Client: The target is a CheY-like chemotaxis protein from Thermonema.

Its sequence is: MSLKNVLIIDDSKLDAILAKKILEKHQFADNVLLFERAMDALDYLKAFDLGRLNDFPQVIFLDVLMPEMNAQSFLENFLKLPASLRKDVTFVIMSSAIQTEIDENAFANYPHKIFFISKPISEDVLQKVHILYRA

The starting minibinder is: MSAAEREELLEMALEQFIRQIRAVSSSPEVERAIEEIARVYARGNIEGLKRLVRENIREAPPRERRVYEIFLFRLELLE

The two are predicted to dock like this:
């Protein structure tokens, strides 16, 4: 039932911690790593090789608007990683609860499953993502 | 999580609430609600704060109500 490794990337300390608490409440993953800076998350992912493939994150929760590197820029850099490492990763792109419109078409041509939600993370999206990782 | 870290996160939640509610409403009623919420928060009465937010949820129009609901949810998660 529980996934192994997931990341939360959100420049808001409050929102990152709340997202982790929600994932823990629903026992979504064994390990939840938080990154307040998108570049730190990319550096972490770049350190993987095929000997660590089983530890590569399965789901990345990604805030749409971040200083220095927004979600689209993060994805562009993520795609520079080897396909053998990243091919089964699912993205959940998160917007502000109150006002952010996401242009979903800007993400239409990426070779990954992408969900778009407004914060806070709902049980509904967690169930939909989890189904993708059931055999 | 330490008590100091929780209090820091609660302050951030209040600041974000004020920013968010002002983004969806400029009414005098909202400004009065902000003042009441800030006063109750300053007294450290988190249960009273949650009750006050619930009262505002019952009376608020839909866009404001969503902001209050998110704030209440955050308060409950930070317990």
């Amino acid at each position: 039932m529980s996934l192994k490794n997931v990341l939360i990337i959100d420049d808001s300390k409050l929102d990152a911690i709340l997202a982790k608490k929600i994932l823990e409440k629903h026992q979504f993953a064994d390990n939840v790593l938080l990154f307040e800076r998108a570049m730190d998350a990319l550096d972490y992912l770049k350190a993987f090789d095929l000997g660590r493939l089983n530890d590569f994150p399965q789901v990345i929760f990604l805030d749409v608007l971040m200083p220095e590197m927004n979600a689209q820029s993060f994805l562009e850099n993520f795609l520079k990683l080897p396909a053998s490492l990243r091919k089964d990763v699912t993205f959940v792109i998160m917007s502000s609860a109150i006002q952010t419109e996401i242009d979903e078409n800007a993400f239409a041509n990426y070779p990954h499953k992408i969900f778009f939600i407004s914060k806070p993370i709902s049980e509904d999206v967690l169930q939909k993502v989890h189904i993708l990782y059931r055999a | 999580m330490s008590a100091a870290e929780r209090e820091e996160l609660l302050e951030m939640a209040l600041e974000q609430f004020i920013r968010q509610i002002r983004a969806v409403s400029s009414s005098p009623e909202v400004e009065r609600a902000i003042e009441e919420i800030a006063r109750v928060y300053a007294r450290g009465n988190i249960e009273g704060l949650k009750r006050l937010v619930r009262e505002n949820i019952r009376e608020a129009p839909p866009r404001e109500r969503r902001v209050y609901e998110i704030f209440l949810f955050r308060l409950e998660l930070l317990e």

Consultant: The structures and outcomes discussed here are computed predictions, plausible but not confirmed by measurement.

Client: The first candidate changes the binder's Q to H at position 16 and V to M at position 67. How does it fare?

Consultant: It ranks about level with the start, which stays the best design so far. In helix 1, Q16 only grazes the target's L14 and D15, whereas H16 rests against L14. In helix 4, V67 sits against target I98, whereas M67 merely brushes A97. Binder I70 also gains target P120, so gains and losses may cancel.

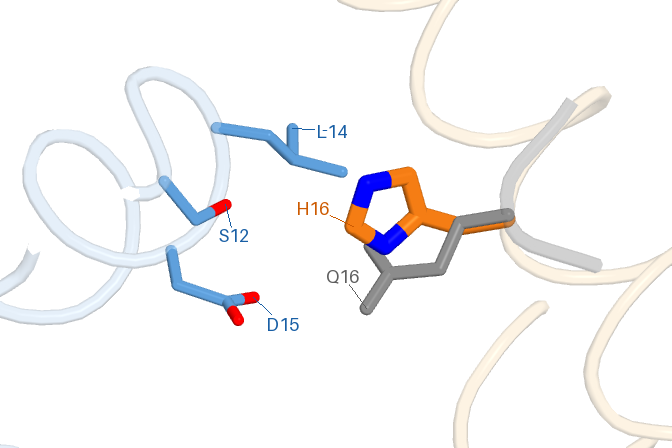
Q to H at position 16 beside target S12, L14 and D15, with the old side chain gray, the new one orange and target residues blue. The close-ups each come from a single predicted structure, whose polar contacts are dashed; some don't hold up in repeat predictions, and the text doesn't count them.

Client: What about L to D at position 9 with L to V at position 78?

Consultant: The calculation strongly disfavors the pair. In the start, binder L9 covers the target's L14 and I17, and L78 in helix 4 meets target L18. The candidate cannot be placed reliably, so its contacts are unknown. A charge facing a hydrophobic patch is a plausible cause, though the shorter valine may contribute.

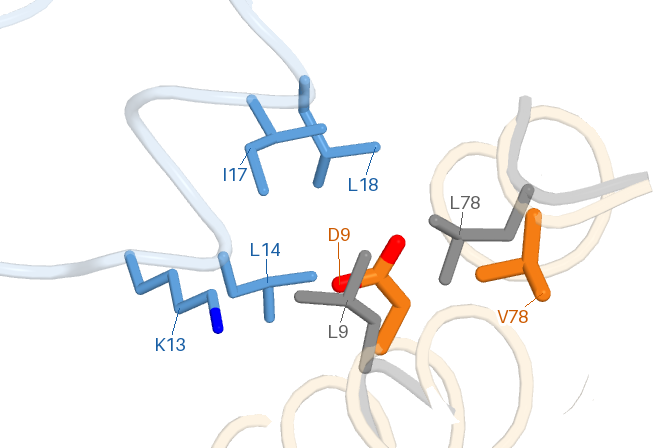
L to D at position 9 and L to V at position 78, laid onto the earlier design's pose, with target K13, L14, I17 and L18.

Client: And A to I at position 23 with R to Y at position 74?

Consultant: Predicted affinity is higher, and this becomes the best design so far. A23 hardly reaches target Q99, while the larger I23 lies against target I98. Y74 gives up the arginine's salt bridge to target D15, keeps L18 and adds L14. Binder Q16 and I70 gain target L14 and P120 respectively, while V67 leaves I98. Broader hydrophobic contact may outweigh the lost charge pair, but neither change can be credited alone.

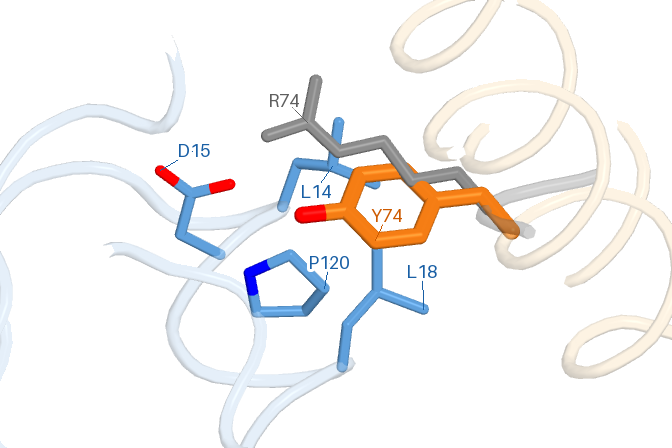
R to Y at position 74, with target L14, D15, L18 and P120.

Client: What does E to L at position 5 do?

Consultant: It is predicted to be helpful and is carried forward. E5, early in helix 1, has no lasting target contact. L5 only skims the target's K13, while binder M1 settles against target K21. These modest differences do not clearly explain the gain.

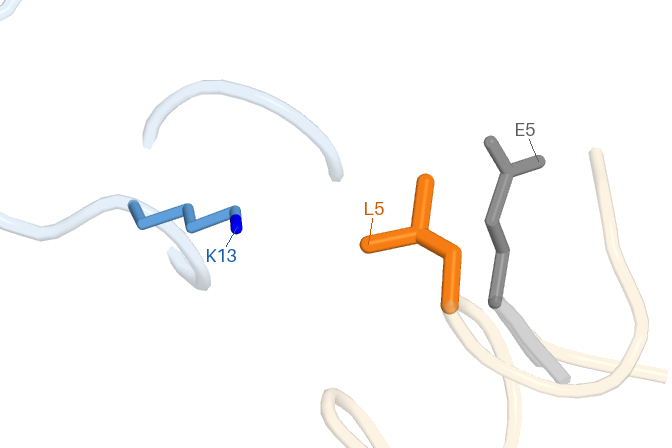
E to L at position 5, with target K13.

Client: Next come M to L at position 12, Q to N at position 20, E to A at position 29 and I to L at position 46.

Consultant: Together they rank higher, so all four join the best design so far. Binder position 12 still contacts target L14, and position 20 still contacts target I98. Positions 29 and 46, in helices 2 and 3, have no stable target contact before or after. The contacts leave the source of the improvement open.

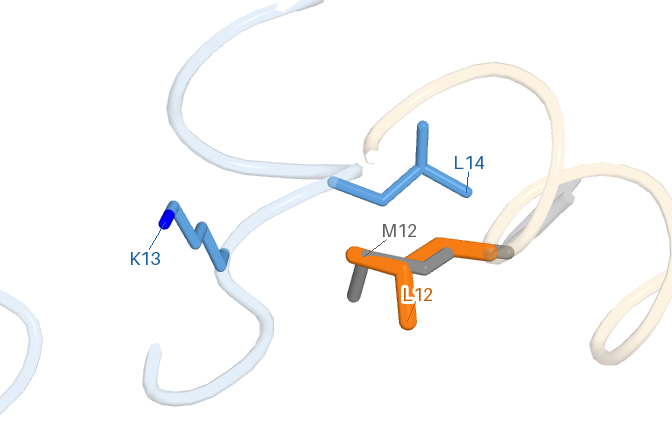
M to L at position 12, with target K13 and L14.

Client: How about Q to R at position 16, A to R at position 38 and Y to F at position 68?

Consultant: This set is favored by the calculation and is kept. Binder Q16 already touches target L14 and hydrogen-bonds to D15. R16 retains L14, forms a salt bridge with D15 and hydrogen-bonds to S12, although binder Y74 loses L14. Positions 38 and 68 remain off the interface. A long, positive side chain suits the target's acidic D15, but its effect is not isolated here.

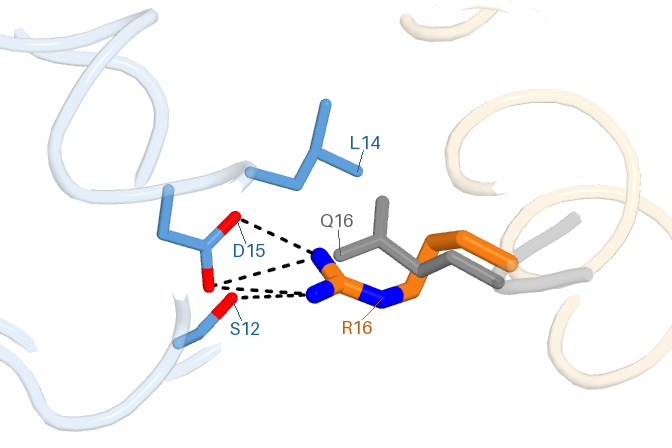
Q to R at position 16, with target S12, L14 and D15.

Client: What happens with L to D at position 12?

Consultant: Predicted affinity is lower, so leucine stays. D12 still lies against the target's L14, while binder L9 gains target K13 and M1 loses target K21. Methionine and leucine both offer L14 a nonpolar surface. Aspartate probably pays for shedding water there without gaining a charged partner.

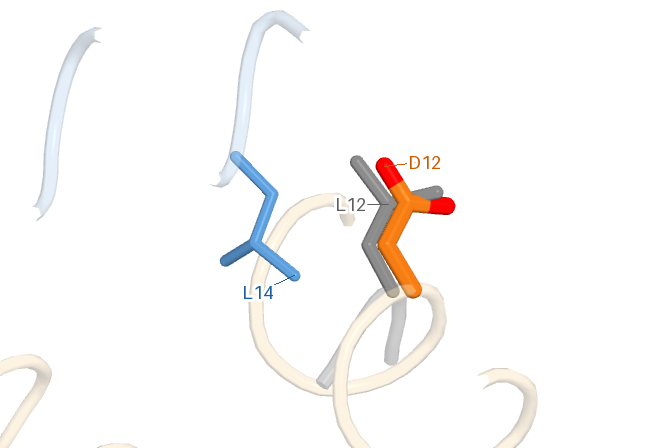
L to D at position 12, with target L14.

Client: And A to F at position 13?

Consultant: It ranks far lower and is dropped. Binder A13 nestles against target L14, and F13 reaches both L14 and L18. Earlier in helix 1, however, L5 loses target I17, E8 loses its salt bridge to target K13, and L9 loses L14. The ring seems to wedge the helix away, so one residue gains contact at its neighbors' expense.

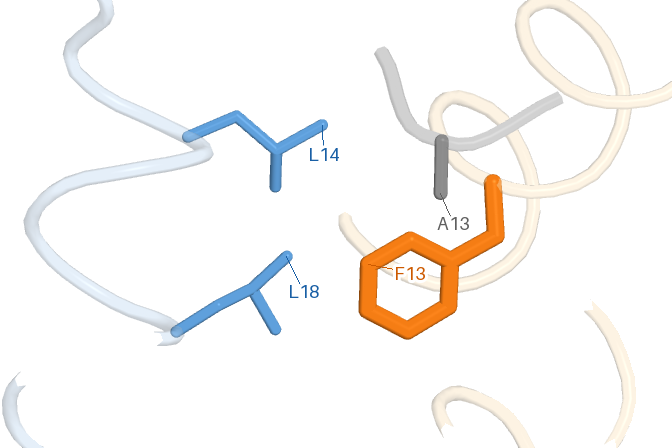
A to F at position 13, with target L14 and L18.

Client: What of E to W at position 8 with L to D at position 77?

Consultant: The combination is predicted to be very harmful. W8 leans on target K13 but cannot form the glutamate's salt bridge. Binder L77 spans the target's L18, K21 and I22, whereas D77 keeps L18, makes a backbone hydrogen bond with K21 and loses I22. Despite gains elsewhere, binder L5, L12 and A13 also lose their hydrophobic partners. Either change could be responsible, and neither is kept.

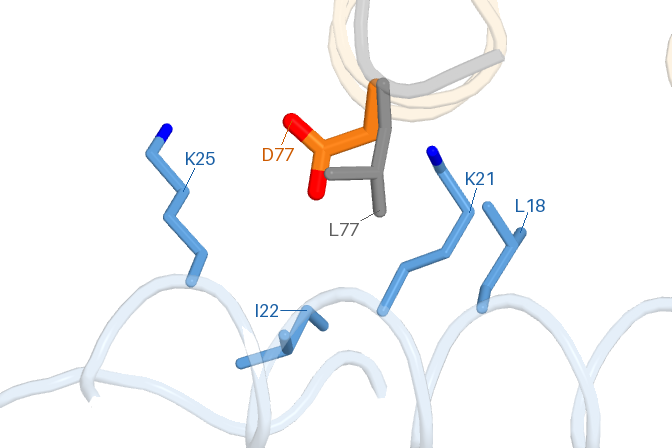
L to D at position 77, with target L18, K21, I22 and K25.

Client: Another candidate has L to F at position 5, A to Y at position 13 and F to L at position 73.

Consultant: Its predicted affinity is much lower than that of the best design so far. F5 scarcely reaches target I17, which L5 covers. Y13 still meets target L14, while L73 keeps target P120 but loses I22. Binder M1 leaves target K21, and the E8 salt bridge and L9's contact with L14 disappear, as they do with F13. That suggests crowding at position 13 again, though the other changes may add to it.

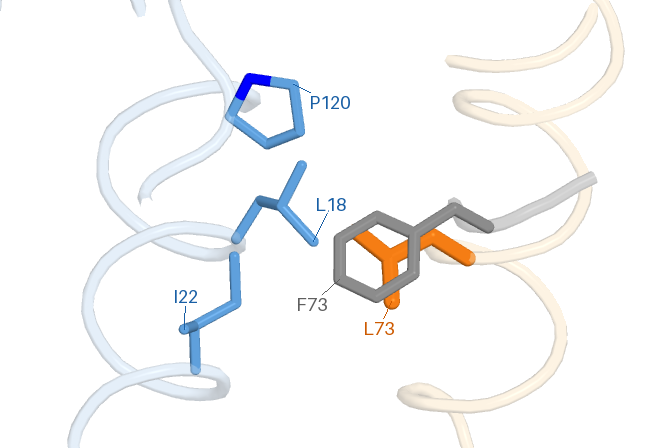
F to L at position 73, with target L18, I22 and P120.

Client: How does L to M at position 9 compare?

Consultant: It is predicted to be harmless but no real gain, so leucine remains. M9 preserves the contacts with target L14 and I17 and adds K13. A flexible hydrophobic side chain of similar size apparently does the same job.

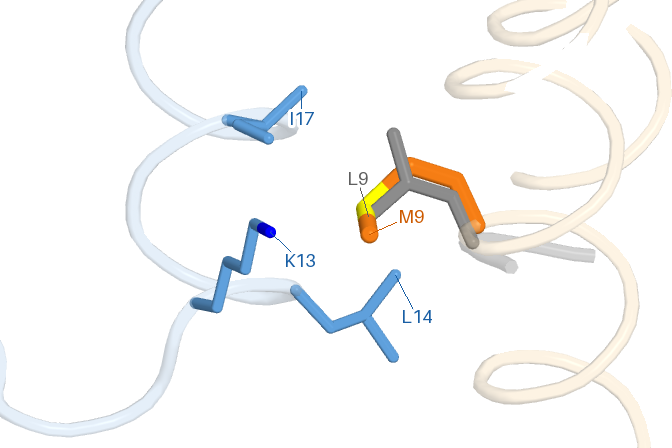
L to M at position 9, with target K13, L14 and I17.

Client: And L to K at position 9 with L to F at position 77?

Consultant: These are heavily disfavored by the calculation. K9 holds on to target I17 but loses L14. F77 keeps the leucine's partners, adding target K25 and a backbone hydrogen bond with K21. Binder F73 and Y74 gain contacts too, but M1, L5 and the E8 salt bridge lose their hold. Extra contact along helix 4 apparently cannot make up for a disturbed helix 1.

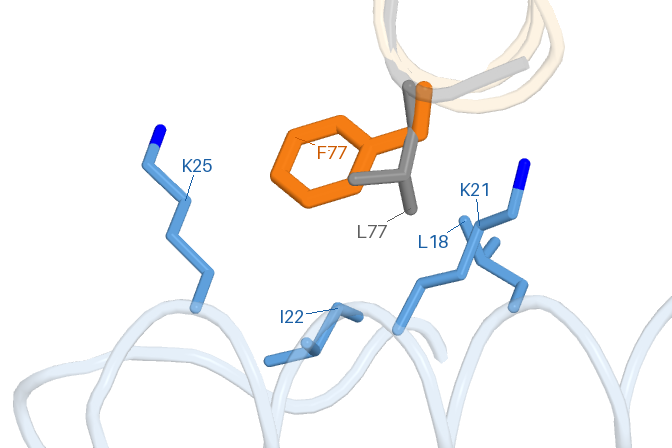
L to F at position 77, with target L18, K21, I22 and K25.

Client: What follows from L to Y at position 12 with R to F at position 16?

Consultant: The candidate ranks lower and is set aside. Y12 keeps target L14, extends to D15 and L18, and hydrogen-bonds to S12 and D15. F16 meets target A97 in place of the arginine's partners. The salt bridges from binder R16 and E8 both vanish, and A13 and I23 lose contacts while others form. The tyrosine's hydrogen bonds may be too little to replace those charge pairs.

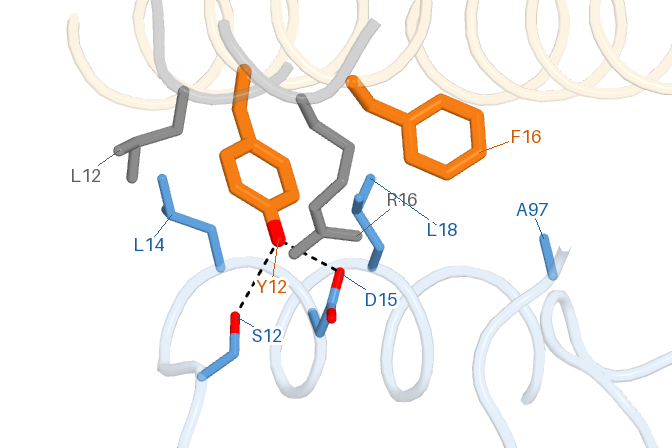
L to Y at position 12 and R to F at position 16, with target S12, L14, D15, L18 and A97.

Client: What about R to L at position 66?

Consultant: Predicted affinity is essentially unchanged, and arginine stays. In helix 4, R66 just skirts target P120, and L66 makes similarly faint contact with target I98, which binder V67 regains. This position seems too peripheral to matter much.

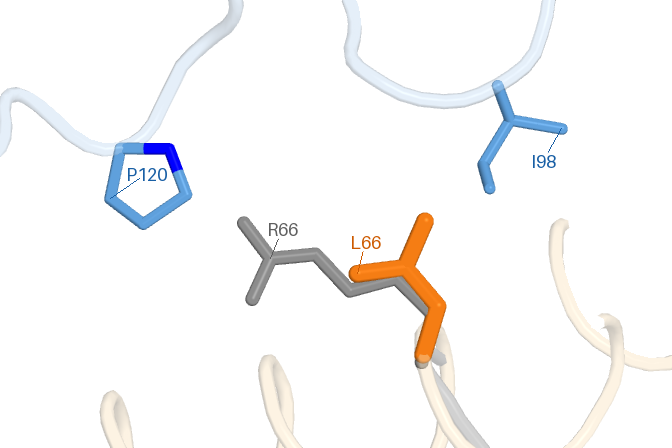
R to L at position 66, with target I98 and P120.

Client: And I to W at position 70?

Consultant: That change is predicted to be severely harmful. Binder I70 fits against the target's P120, whereas W70 only glances off it, and binder R16 loses target L14. The broad, rigid ring probably cannot fit where isoleucine does.

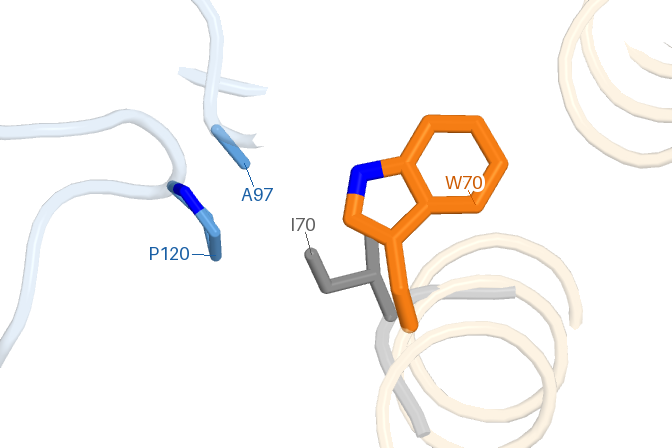
I to W at position 70, with target A97 and P120.

Client: How do L to W at position 77 and L to F at position 78 fare?

Consultant: They rank lower than the best design so far. Both rings keep the leucines' partners, with W77 adding target K25 and F78 adding target L14 and K21. Binder F73 and Y74 make new contacts too. Yet binder I23 loses target I98, and I70 and Y74 lose target P120. Bulk at this end of helix 4 may tip the binder off the target's loops.

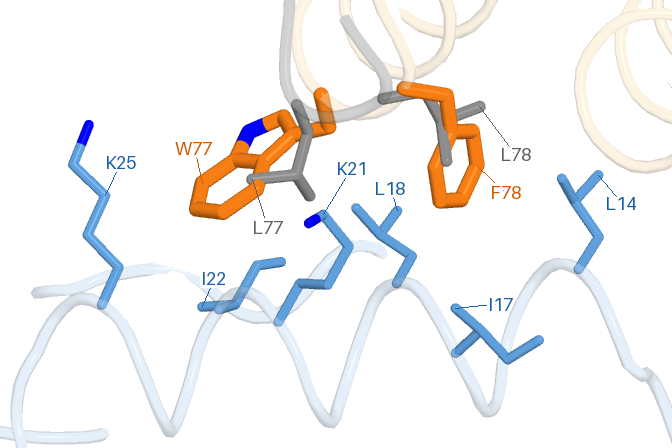
L to W at position 77 and L to F at position 78, with target L14, I17, L18, K21, I22 and K25.

Client: Which design is best overall?

Consultant: It is the candidate that introduces R16, R38 and F68 on top of L5, L12, N20, I23, A29, L46 and Y74. It ranks far higher than the start, and its interface is predicted with confidence.

Its sequence is: MSAALREELLELALERFIRNIRIVSSSPAVERAIEEIRRVYARGNLEGLKRLVRENIREAPPRERRVFEIFLFYLELLE

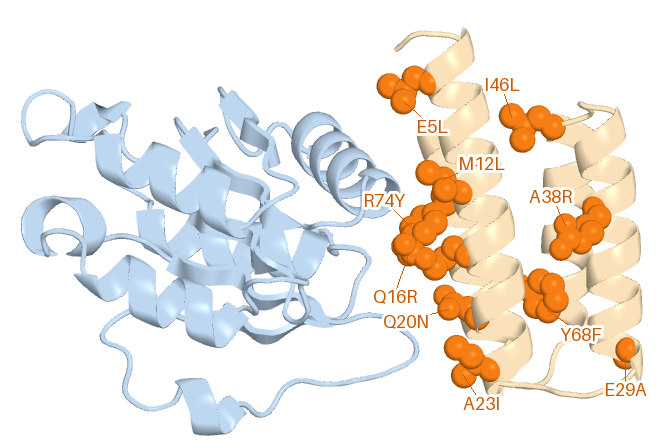
The whole final complex, with the target pale blue, the binder pale orange and side chains that differ from the start as orange spheres.

Client: So what does this target want from a binder?

Consultant: The predictions favor a close hydrophobic fit over the target's helical L14, I17, L18 and I22. Binder helix 1 supplies L5, leucine or methionine at position 9, L12 and a small A13, while helix 4 supplies aromatic F73 and Y74 and aliphatic L77 and L78. On the target's loops, I98 is met by binder N20, I23 and V24, and P120 by binder I70, F73 and Y74. Charges are favored where they have partners, as with binder E8 at target K13 and binder R16 at target D15.

The clearest things to avoid are aspartate at position 12 and large rings at positions 13 and 70. Charges at positions 9 and 77 and rings at 77 and 78 also appear in disfavored candidates, though only alongside other changes. Overall, the calculation favors side chains that let both binder helices stay seated on the target together.